A threonine on a β-strand lay at the centre of the site where a nanobody (VHH) met its target, a bacterial nuclear transport factor 2 family protein. Nothing here rests on measurement: every structure and every outcome was computed.

Target sequence: MDLRELEAIKRLKYQYLRCLDQKRWEEIATCFTEDATCSYSGGRYAFSGRAAIVDFLRKAMGAPSFHSSHRVHHPEIDFTSPTSAVGVWALEDVVIETRAQITIRGAAWYRDEYVKQDGVWRIRSTGYERTYEEHESRKDRPGLRLTASAWEKVD

Starting nanobody: QVQLVESGGGLVQAGDSLRLSCAASGRTSSIYVVAWFRQAPGKEREFVAAILWRTELPYYADSVRGRFTISKDNAKNTVNLRMNSLKSEDTAIYYCAASTNRNIKYLAAPEEYNYWGQGTQVTVSS

Modelled complex:
């Protein structure tokens, strides 16, 4: 196994998730092949083409009221060829949506396909299925306050 | 020692579906991965699909991605290859192969596999 290629794929996945949480829609596009596909929430949200995927992500997660933290762990990555690989990742995430006053927590498994194009690894296919997902109303916890946000004023 | 027996080959028309099976016996607990390879006349043996024995994670060659599905039947120690939307280019002898080596560099490399079946012919007429 080429550890440099393995680390490059890991960095690609980390970049993708950082861009999600930091709302970096132009940068996240560079993580995908032009013909990439996605299948989020077990296929509930599925798109073909980099532009369609990025447009969906921006609309779904771009509002200043939307706060997310995506953390992935213990990947199992196997190379099919020198320029192709598959990765399975555990996901744990938290979303705080202040307009709707909810906190969403869950766990999922990503299954990603990667290809190396002109020396650069990119996501050809990504998607996840939830193990569980919980929604909690923030309205039922009057002492719970969001005291810092990168996207909106908190008081 | 691991033995592999393929079945399910035959003659079909373009656009049809076909299901191949690979029955594994012997020391099946030592298997790390099972793969299908194919060889058309005058061509080199080509990777088709692989499945990790324990986790059942699938891998596909670009030429069959989206059309073929590899799966494992744990009760029968059998790996199946469902081939949809068959094309004349899919005509080949299909071989089932297994590796007991957990240190595989590339799943698509035939030299990584130390057990091979006898092969089953698939012919797709136009």
């Amino acid at each position: 196994m080429d550890l440099r290629e393995l680390e490059a794929i890991k960095r690609l996945k980390y970049q993708y998730l950082r861009c999600l949480d930091q709302k970096r829609w132009e940068e996240i596009a560079t993580c995908f092949t032009e013909d990439a596909t996605c299948s989020y929430s077990g296929g509930r949200y599925a798109f073909s083409g980099r532009a369609a995927i990025v447009d969906f992500l921006r609309k779904a997660m771009g509002a200043p009221s939307f706060h997310s933290s995506h953390r992935v762990h213990h990947p199992e990555i196997d190379f099919t060829s020198p320029t192709s690989a598959v990765g399975v990742w555990a996901l744990e995430d938290v979303v705080i949506e202040t307009r709707a006053q909810i906190t969403i927590r869950g766990a999922a498994w990503y299954r990603d396909e990667y290809v190396k194009q002109d020396g650069v690894w990119r996501i050809r296919s990504t998607g996840y299925e939830r193990t569980y997902e919980e929604h909690e109303s923030r309205k039922d916890r009057p002492g719970l306050r969001l005291t810092a946000s990168a996207w909106e004023k908190v008081d | 020692q691991v033995q592999l027996v393929e079945s399910g080959g035959g003659l079909v028309q373009a656009g049809d579906s076909l299901r191949l099976s690979c029955a594994a016996s012997g020391r099946t607990s030592s298997i790390y991965v099972v793969a299908w390879f194919r060889q058309a006349p005058g061509k080199e043996r080509e990777f088709v699909a692989a499945i990790l024995w324990r986790t059942e994670l699938p891998y596909y060659a670009d030429s069959v991605r989206g059309r073929f599905t590899i799966s494992k039947d744990n009760a029968k120690n059998t790996v199946n290859l469902r081939m949809n939307s068959l094309k004349s280019e899919d005509t080949a002898i299909y071989y089932c192969a297994a590796s007991t080596n957990r240190n595989i560099k590339y799943l698509a490399a035939p030299e990584e596999y130390n057990y091979w079946g006898q092969g089953t012919q698939v012919t797709v007429s136009s």

Numbering ran sequentially along each chain, without an antibody scheme, making that threonine Thr80. In the starting model, the binder's CDR3 paired backbone to backbone with target Phe79 and Thr80. CDR2 lay across target Val86, Val88 and Arg111, and binder Tyr32 and Tyr59 hydrogen-bonded to target Asp78. Framework residues Asp62 and Arg65 formed salt bridges with target Arg124 and Glu113, respectively. A script chose the replacements, and each candidate was built on and compared with the baseline, the best design up to that point.

The first candidate carried A108T in CDR3, where alanine had rested against target Thr80 and shared a backbone hydrogen bond with it. It was predicted to bind better and became the baseline. The new threonine also lay against Thr80 and hydrogen-bonded to its backbone. Elsewhere, binder Tyr32 and Leu52 settled onto target Asp78, Thr55 took over from Pro58 in bonding to target Arg111, and Phe47 left Thr80. The gain may have come from this wider adjustment as much as from the added hydroxyl.

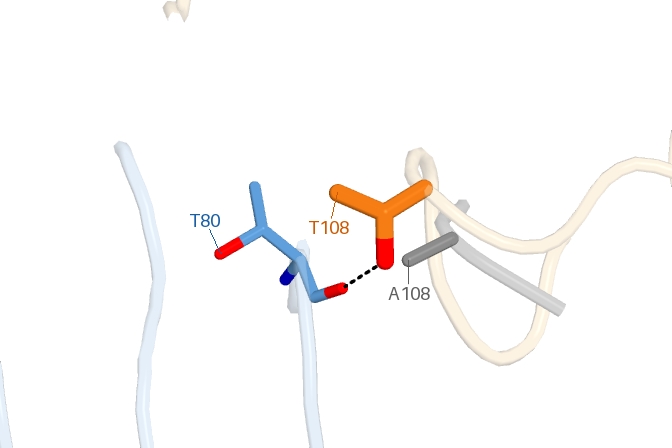
A108T beside target Thr80, with the old side chain in gray, the new one in orange and the target in blue. Only one of the repeated predictions is pictured each time, with dashes for its possible hydrogen bonds; the text counts only contacts that most of the models share.

L57P replaced a CDR2 leucine that had covered target Val86, Gly87, Val88 and Arg111. The candidate was a far poorer predicted binder and was dropped. Proline reached only Val88. Its short ring probably left much of this largely nonpolar patch uncovered, and its restricted backbone may also have bent the loop.

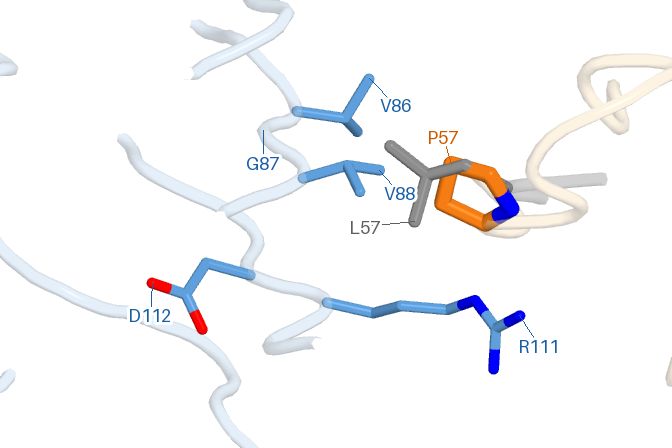
L57P with target Val86, Gly87, Val88 and Arg111.

In E56S, the residue exchanged was a CDR2 glutamate whose contact with target Arg111 was a backbone hydrogen bond. Predicted binding was about the same, so the baseline kept Glu56. Serine made the same bond, which suggested that the glutamate's negative charge contributed little despite the nearby arginine.

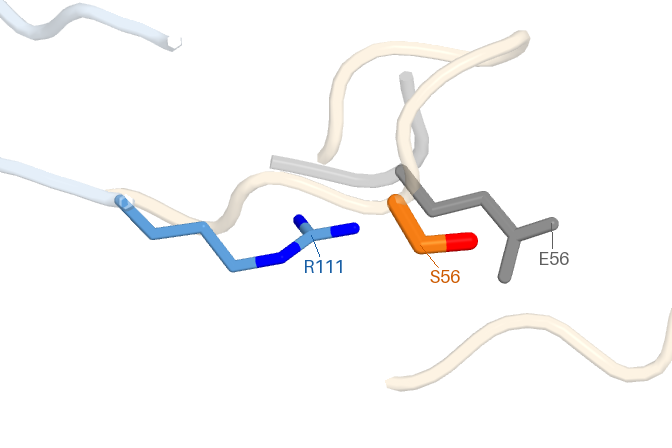
E56S next to target Arg111.

L57W returned to the binder leucine lying over target Val86, Gly87, Val88 and Arg111. This candidate was predicted to bind far worse, and leucine stayed. The nanobody could not be placed reliably on the target, so there were no new contacts to interpret. Possibly the broad, rigid indole did not fit the space that leucine had occupied.

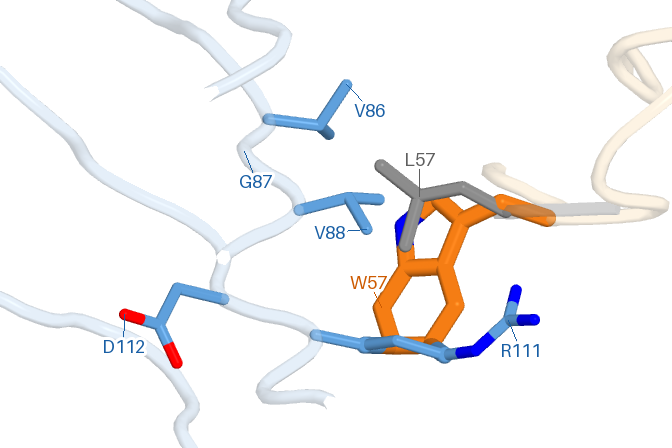
L57W with target Val86, Gly87, Val88 and Arg111.

T108A/P110A changed CDR3 in two places. Thr108 had leaned on target Thr80 and bonded to its backbone, while Pro110 had made no lasting contact with the target. The result was a poorer predicted binder, and neither replacement was kept. Ala108 had a backbone bond to Thr80 but no packing, binder Tyr32 and Leu52 stopped pressing on target Asp78, and Glu56 lost its bond to target Arg111. Undoing the earlier replacement plausibly contributed, but removing a proline can also loosen a loop, and the two effects could not be separated.

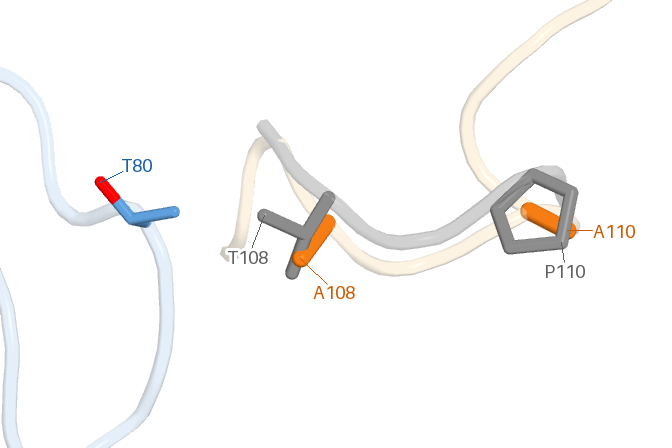
T108A/P110A with target Thr80.

L57M/Y59S altered the CDR2 leucine on target Val86, Gly87, Val88 and Arg111, together with a tyrosine that by then lay against target Thr80, Val86 and Glu113. The candidate was a better predicted binder, and both replacements joined Thr108 in the baseline. Methionine still covered Val86, Val88 and Arg111, whereas serine only grazed Thr80 and Val86, and binder Leu107 came away from target Asp78. The sparser contacts did not explain the gain. A flexible methionine may have fitted more easily, or removing the ring may have relieved crowding, but neither replacement was tested alone.

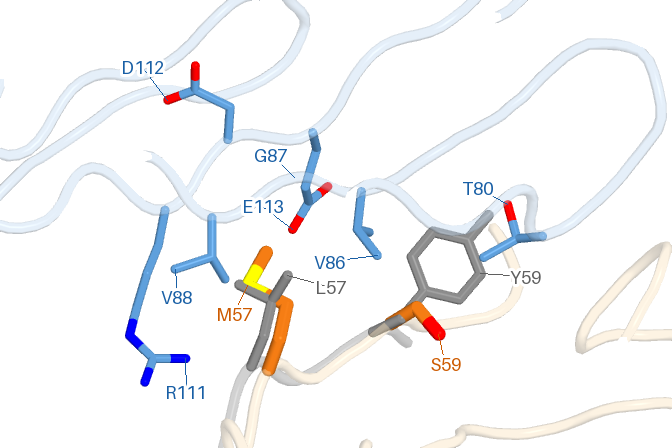
L57M/Y59S among target Thr80, Val86, Val88, Arg111 and Glu113.

S59I enlarged that binder serine, which had been only lightly in contact with target Thr80 and Val86. Predicted binding hardly moved, and serine remained. Isoleucine sat against both residues, while binder Thr55 reached target Val88 and Leu107 regained target Asp78. However, Leu52 left Asp78, and Thr108 lost its main-chain pairing with Thr80, so gains and losses may have cancelled.

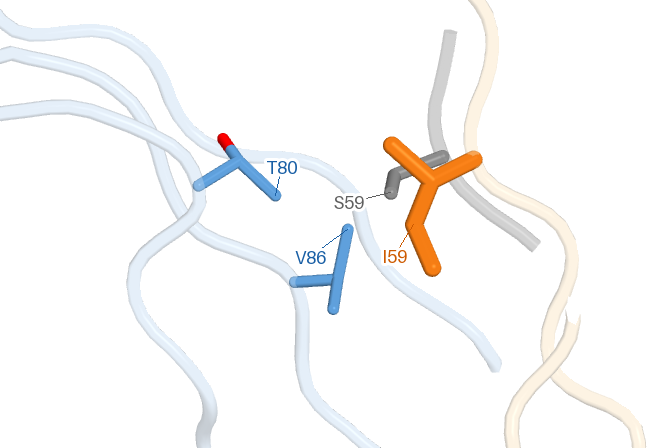
S59I facing target Thr80 and Val86.

T108E put an acidic side chain in CDR3, where threonine had both packed against target Thr80 and hydrogen-bonded to its backbone. The candidate was predicted to bind far better and became the baseline, carrying Met57, Ser59 and Glu108. Glutamate kept the backbone pairing and extended the packing to target Ser81. Binder Phe47 returned to Thr80, and Ser59 now hydrogen-bonded to it. No salt bridge appeared for the glutamate, so longer reach and a closer fit around Thr80 seemed likelier reasons than charge pairing.

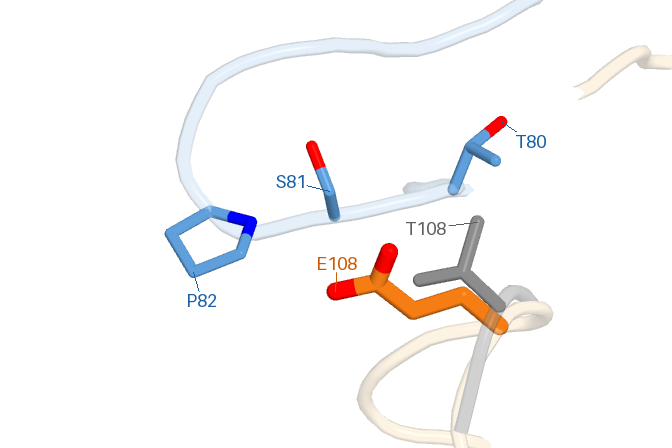
T108E alongside target Thr80, Ser81 and Pro82.

E56Y placed an aromatic ring at the CDR2 position that had a backbone hydrogen bond to target Arg111. It was neither a better nor a poorer predicted binder and was not adopted. Tyrosine merely brushed Arg111, which implied that this bond could be given up at little cost.

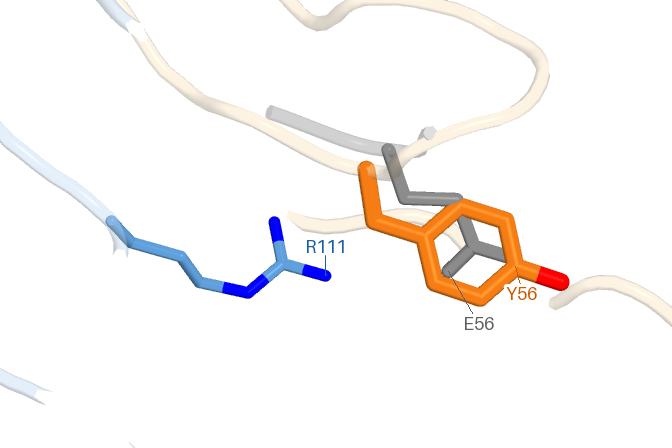
E56Y near target Arg111.

E56D shortened the same Arg111-bonded binder glutamate by one carbon while preserving its charge. The candidate was predicted to bind about as well as the baseline, which stood. Aspartate made only glancing contact with target Arg111. With serine, tyrosine and aspartate all tolerated, the side chain at position 56 appeared to matter little.

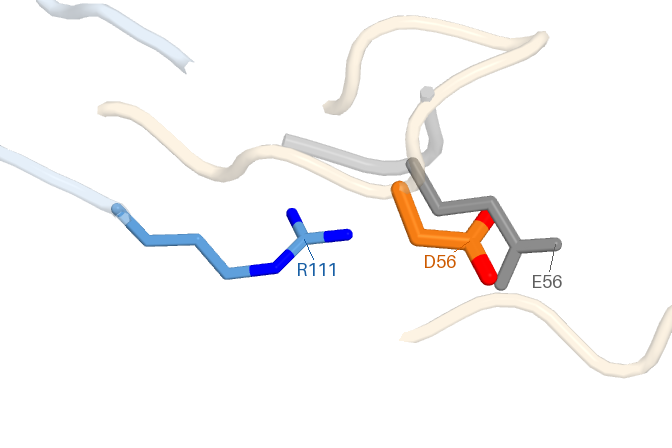
E56D near target Arg111.

S59L replaced the CDR2 serine that now hydrogen-bonded to target Thr80. It gave a far poorer predicted binder and was discarded. Leucine lay against target Thr80 and Val86 without that bond, and binder Leu107 lost its packing on Thr80. Isoleucine had been tolerated here, but before Glu108 arrived and the serine's bond formed. The difference could therefore have reflected either the changed surroundings or the different branching of leucine.

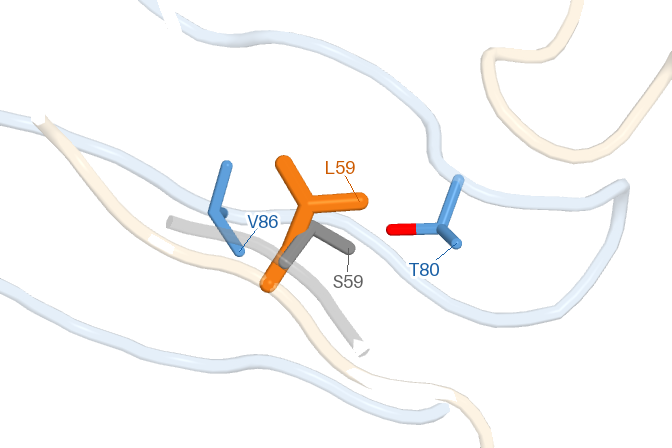
S59L facing target Thr80 and Val86.

In CDR1, Y32R exchanged a tyrosine that had rested on target Asp78 and hydrogen-bonded to it. Predicted binding was essentially unchanged, and tyrosine was retained. Although arginine can pair with aspartate, it formed no persistent contact with the target. The tyrosine's interactions thus seemed to be dispensable.

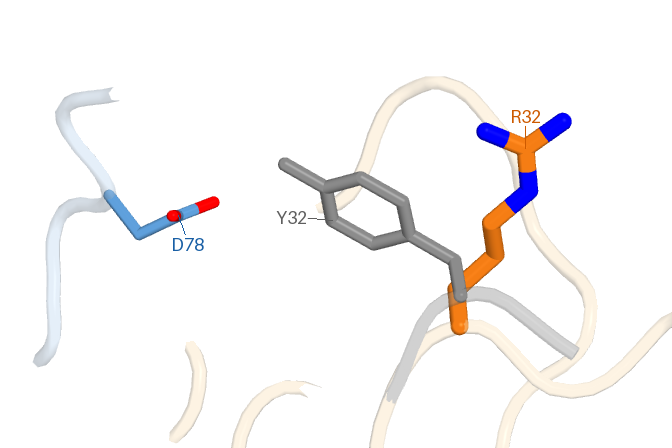
Y32R with target Asp78.

L52V trimmed a CDR2 leucine that also sat against target Asp78. The candidate was a comparable predicted binder, leaving the baseline as it was. Valine scarcely reached Asp78, while binder Ser59 gained packing on target Val86. A hydrocarbon side chain offers little to a charged carboxylate, which may be why weakening this contact cost so little.

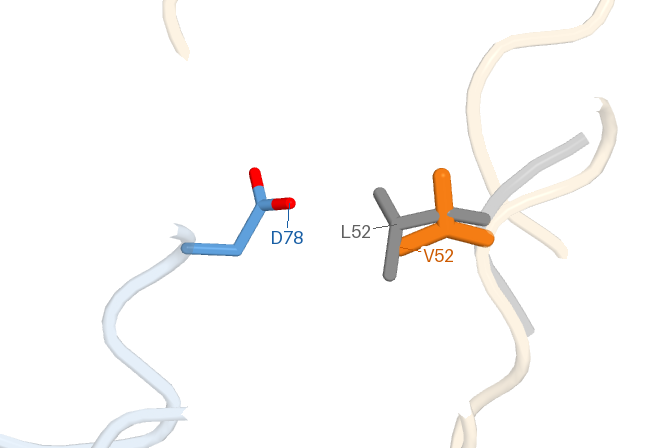
L52V with target Asp78.

P58G removed a CDR2 proline that had only skimmed target Val86 and Arg111. This left predicted binding about level, and proline stayed. Glycine remained in faint contact with Val86, and binder Glu56 lost its backbone bond to Arg111. Apparently neither that bond nor the stiffness of the proline was essential.

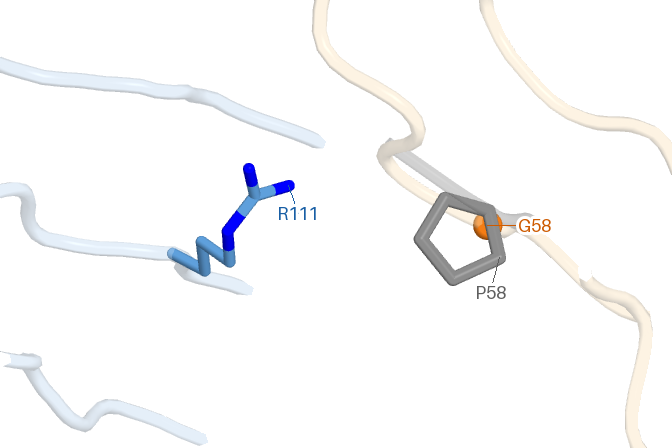
P58G near target Arg111.

K105I changed a CDR3 lysine that had made only marginal contact with target Phe79. The candidate was predicted to bind far worse and was set aside. No dependable binding arrangement emerged, and the lysine's slight contact could not account for so large a loss. A β-branched, nonpolar residue may have disturbed the shape of the loop just ahead of its target-binding stretch.

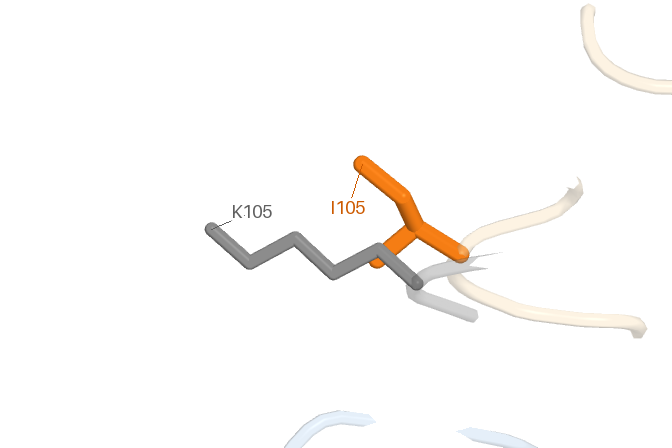
K105I, with no target residue close enough to be drawn.

Y106G/L107G stripped two CDR3 side chains. Tyr106 had stretched along target Phe79, Thr80, Ser81 and Pro82, while Leu107 had touched Thr80 and paired with the backbone of Phe79 and Thr80. This was a far poorer predicted binder, and the baseline held. Its position on the target was uncertain. Adjacent glycines probably removed packing and made the backbone too mobile to pair well, although the share of each replacement was unknown.

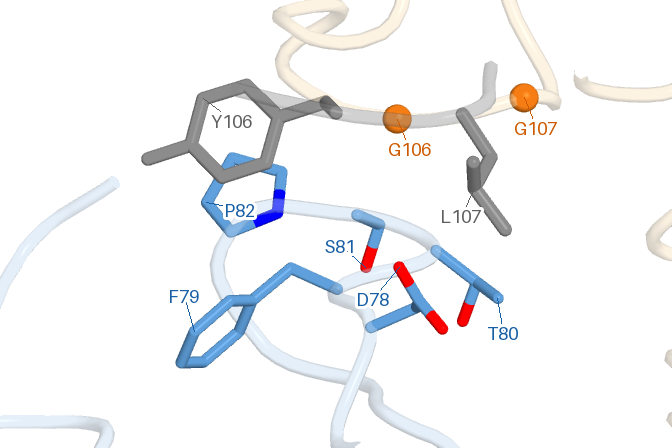
Y106G/L107G along the target stretch from Asp78 to Pro82.

S59N/L107F combined replacements of the CDR2 serine bonded to target Thr80 and the CDR3 leucine paired with target Phe79 and Thr80. It was predicted to bind far worse and was not carried forward. Asparagine still bonded to Thr80 and added packing there and on target Val86. Phenylalanine preserved the backbone pairing and reached target Asp78. Binder Glu56 lost its bond to target Arg111, but that loss had been harmless before, so the contacts did not explain the outcome. Crowding around Thr80 was one possibility.

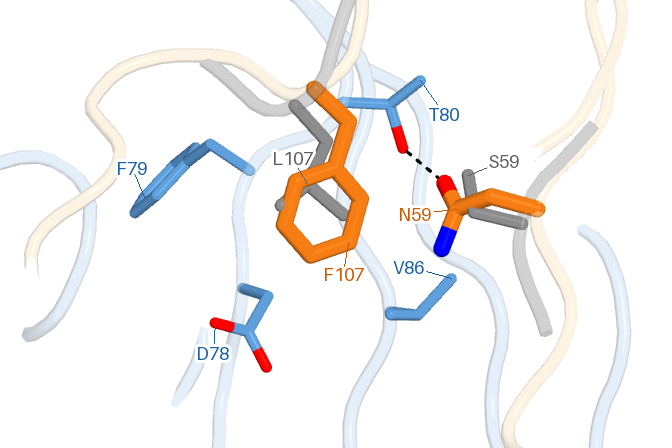
S59N/L107F with target Asp78, Phe79, Thr80 and Val86.

M57A/L107F altered that same backbone-paired leucine along with the binder methionine covering target Val86, Val88 and Arg111. The candidate was a far poorer predicted binder and was rejected. Alanine hardly reached Val88 and Arg111, while phenylalanine again kept the pairing and lay on target Asp78 and Thr80. Binder Thr55 gained contact with Val88, but Glu56 and Ser59 lost their hydrogen bonds to the target. Uncovering the valines was a plausible cause, though Phe107, never tested alone, may have contributed in both candidates that carried it.

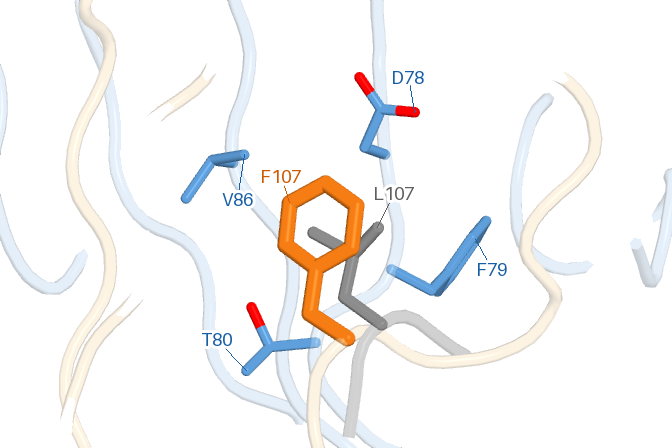
L107F with target Asp78, Phe79, Thr80 and Val86.

The best design overall was the baseline established by T108E. It differed from the starting nanobody by L57M/Y59S/A108E and was predicted to bind far better.

Final nanobody: QVQLVESGGGLVQAGDSLRLSCAASGRTSSIYVVAWFRQAPGKEREFVAAILWRTEMPSYADSVRGRFTISKDNAKNTVNLRMNSLKSEDTAIYYCAASTNRNIKYLEAPEEYNYWGQGTQVTVSS

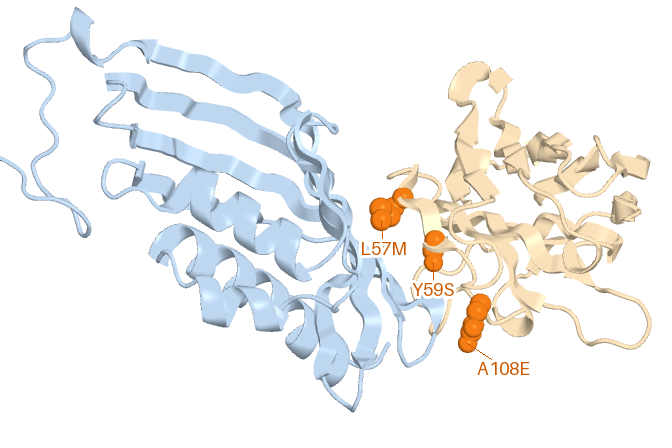
The whole final complex, with the target in pale blue, the binder in pale orange and the side chains that differ from the start as orange spheres.

Taken together, the predictions favored a binder that paired its CDR3 backbone with target Phe79 and Thr80 and fitted closely around that threonine. The preferred loop kept Lys105, an aromatic Tyr106 and an aliphatic Leu107, followed by a longer polar residue at 108, where glutamate surpassed threonine and threonine surpassed alanine. In CDR2, they favored a flexible, medium-sized nonpolar side chain at 57, methionine or leucine, over target Val86 and Val88. Alongside Glu108, they favored a small serine at 59 that could hydrogen-bond to Thr80. Binder positions 32, 52, 56 and 58 tolerated the replacements tried, and the framework salt bridges persisted but went untested. The changes to avoid for predicted binding were proline or tryptophan at 57, leucine at 59, isoleucine at 105, glycines at both 106 and 107, and Phe107 combined with either Asn59 or Ala57.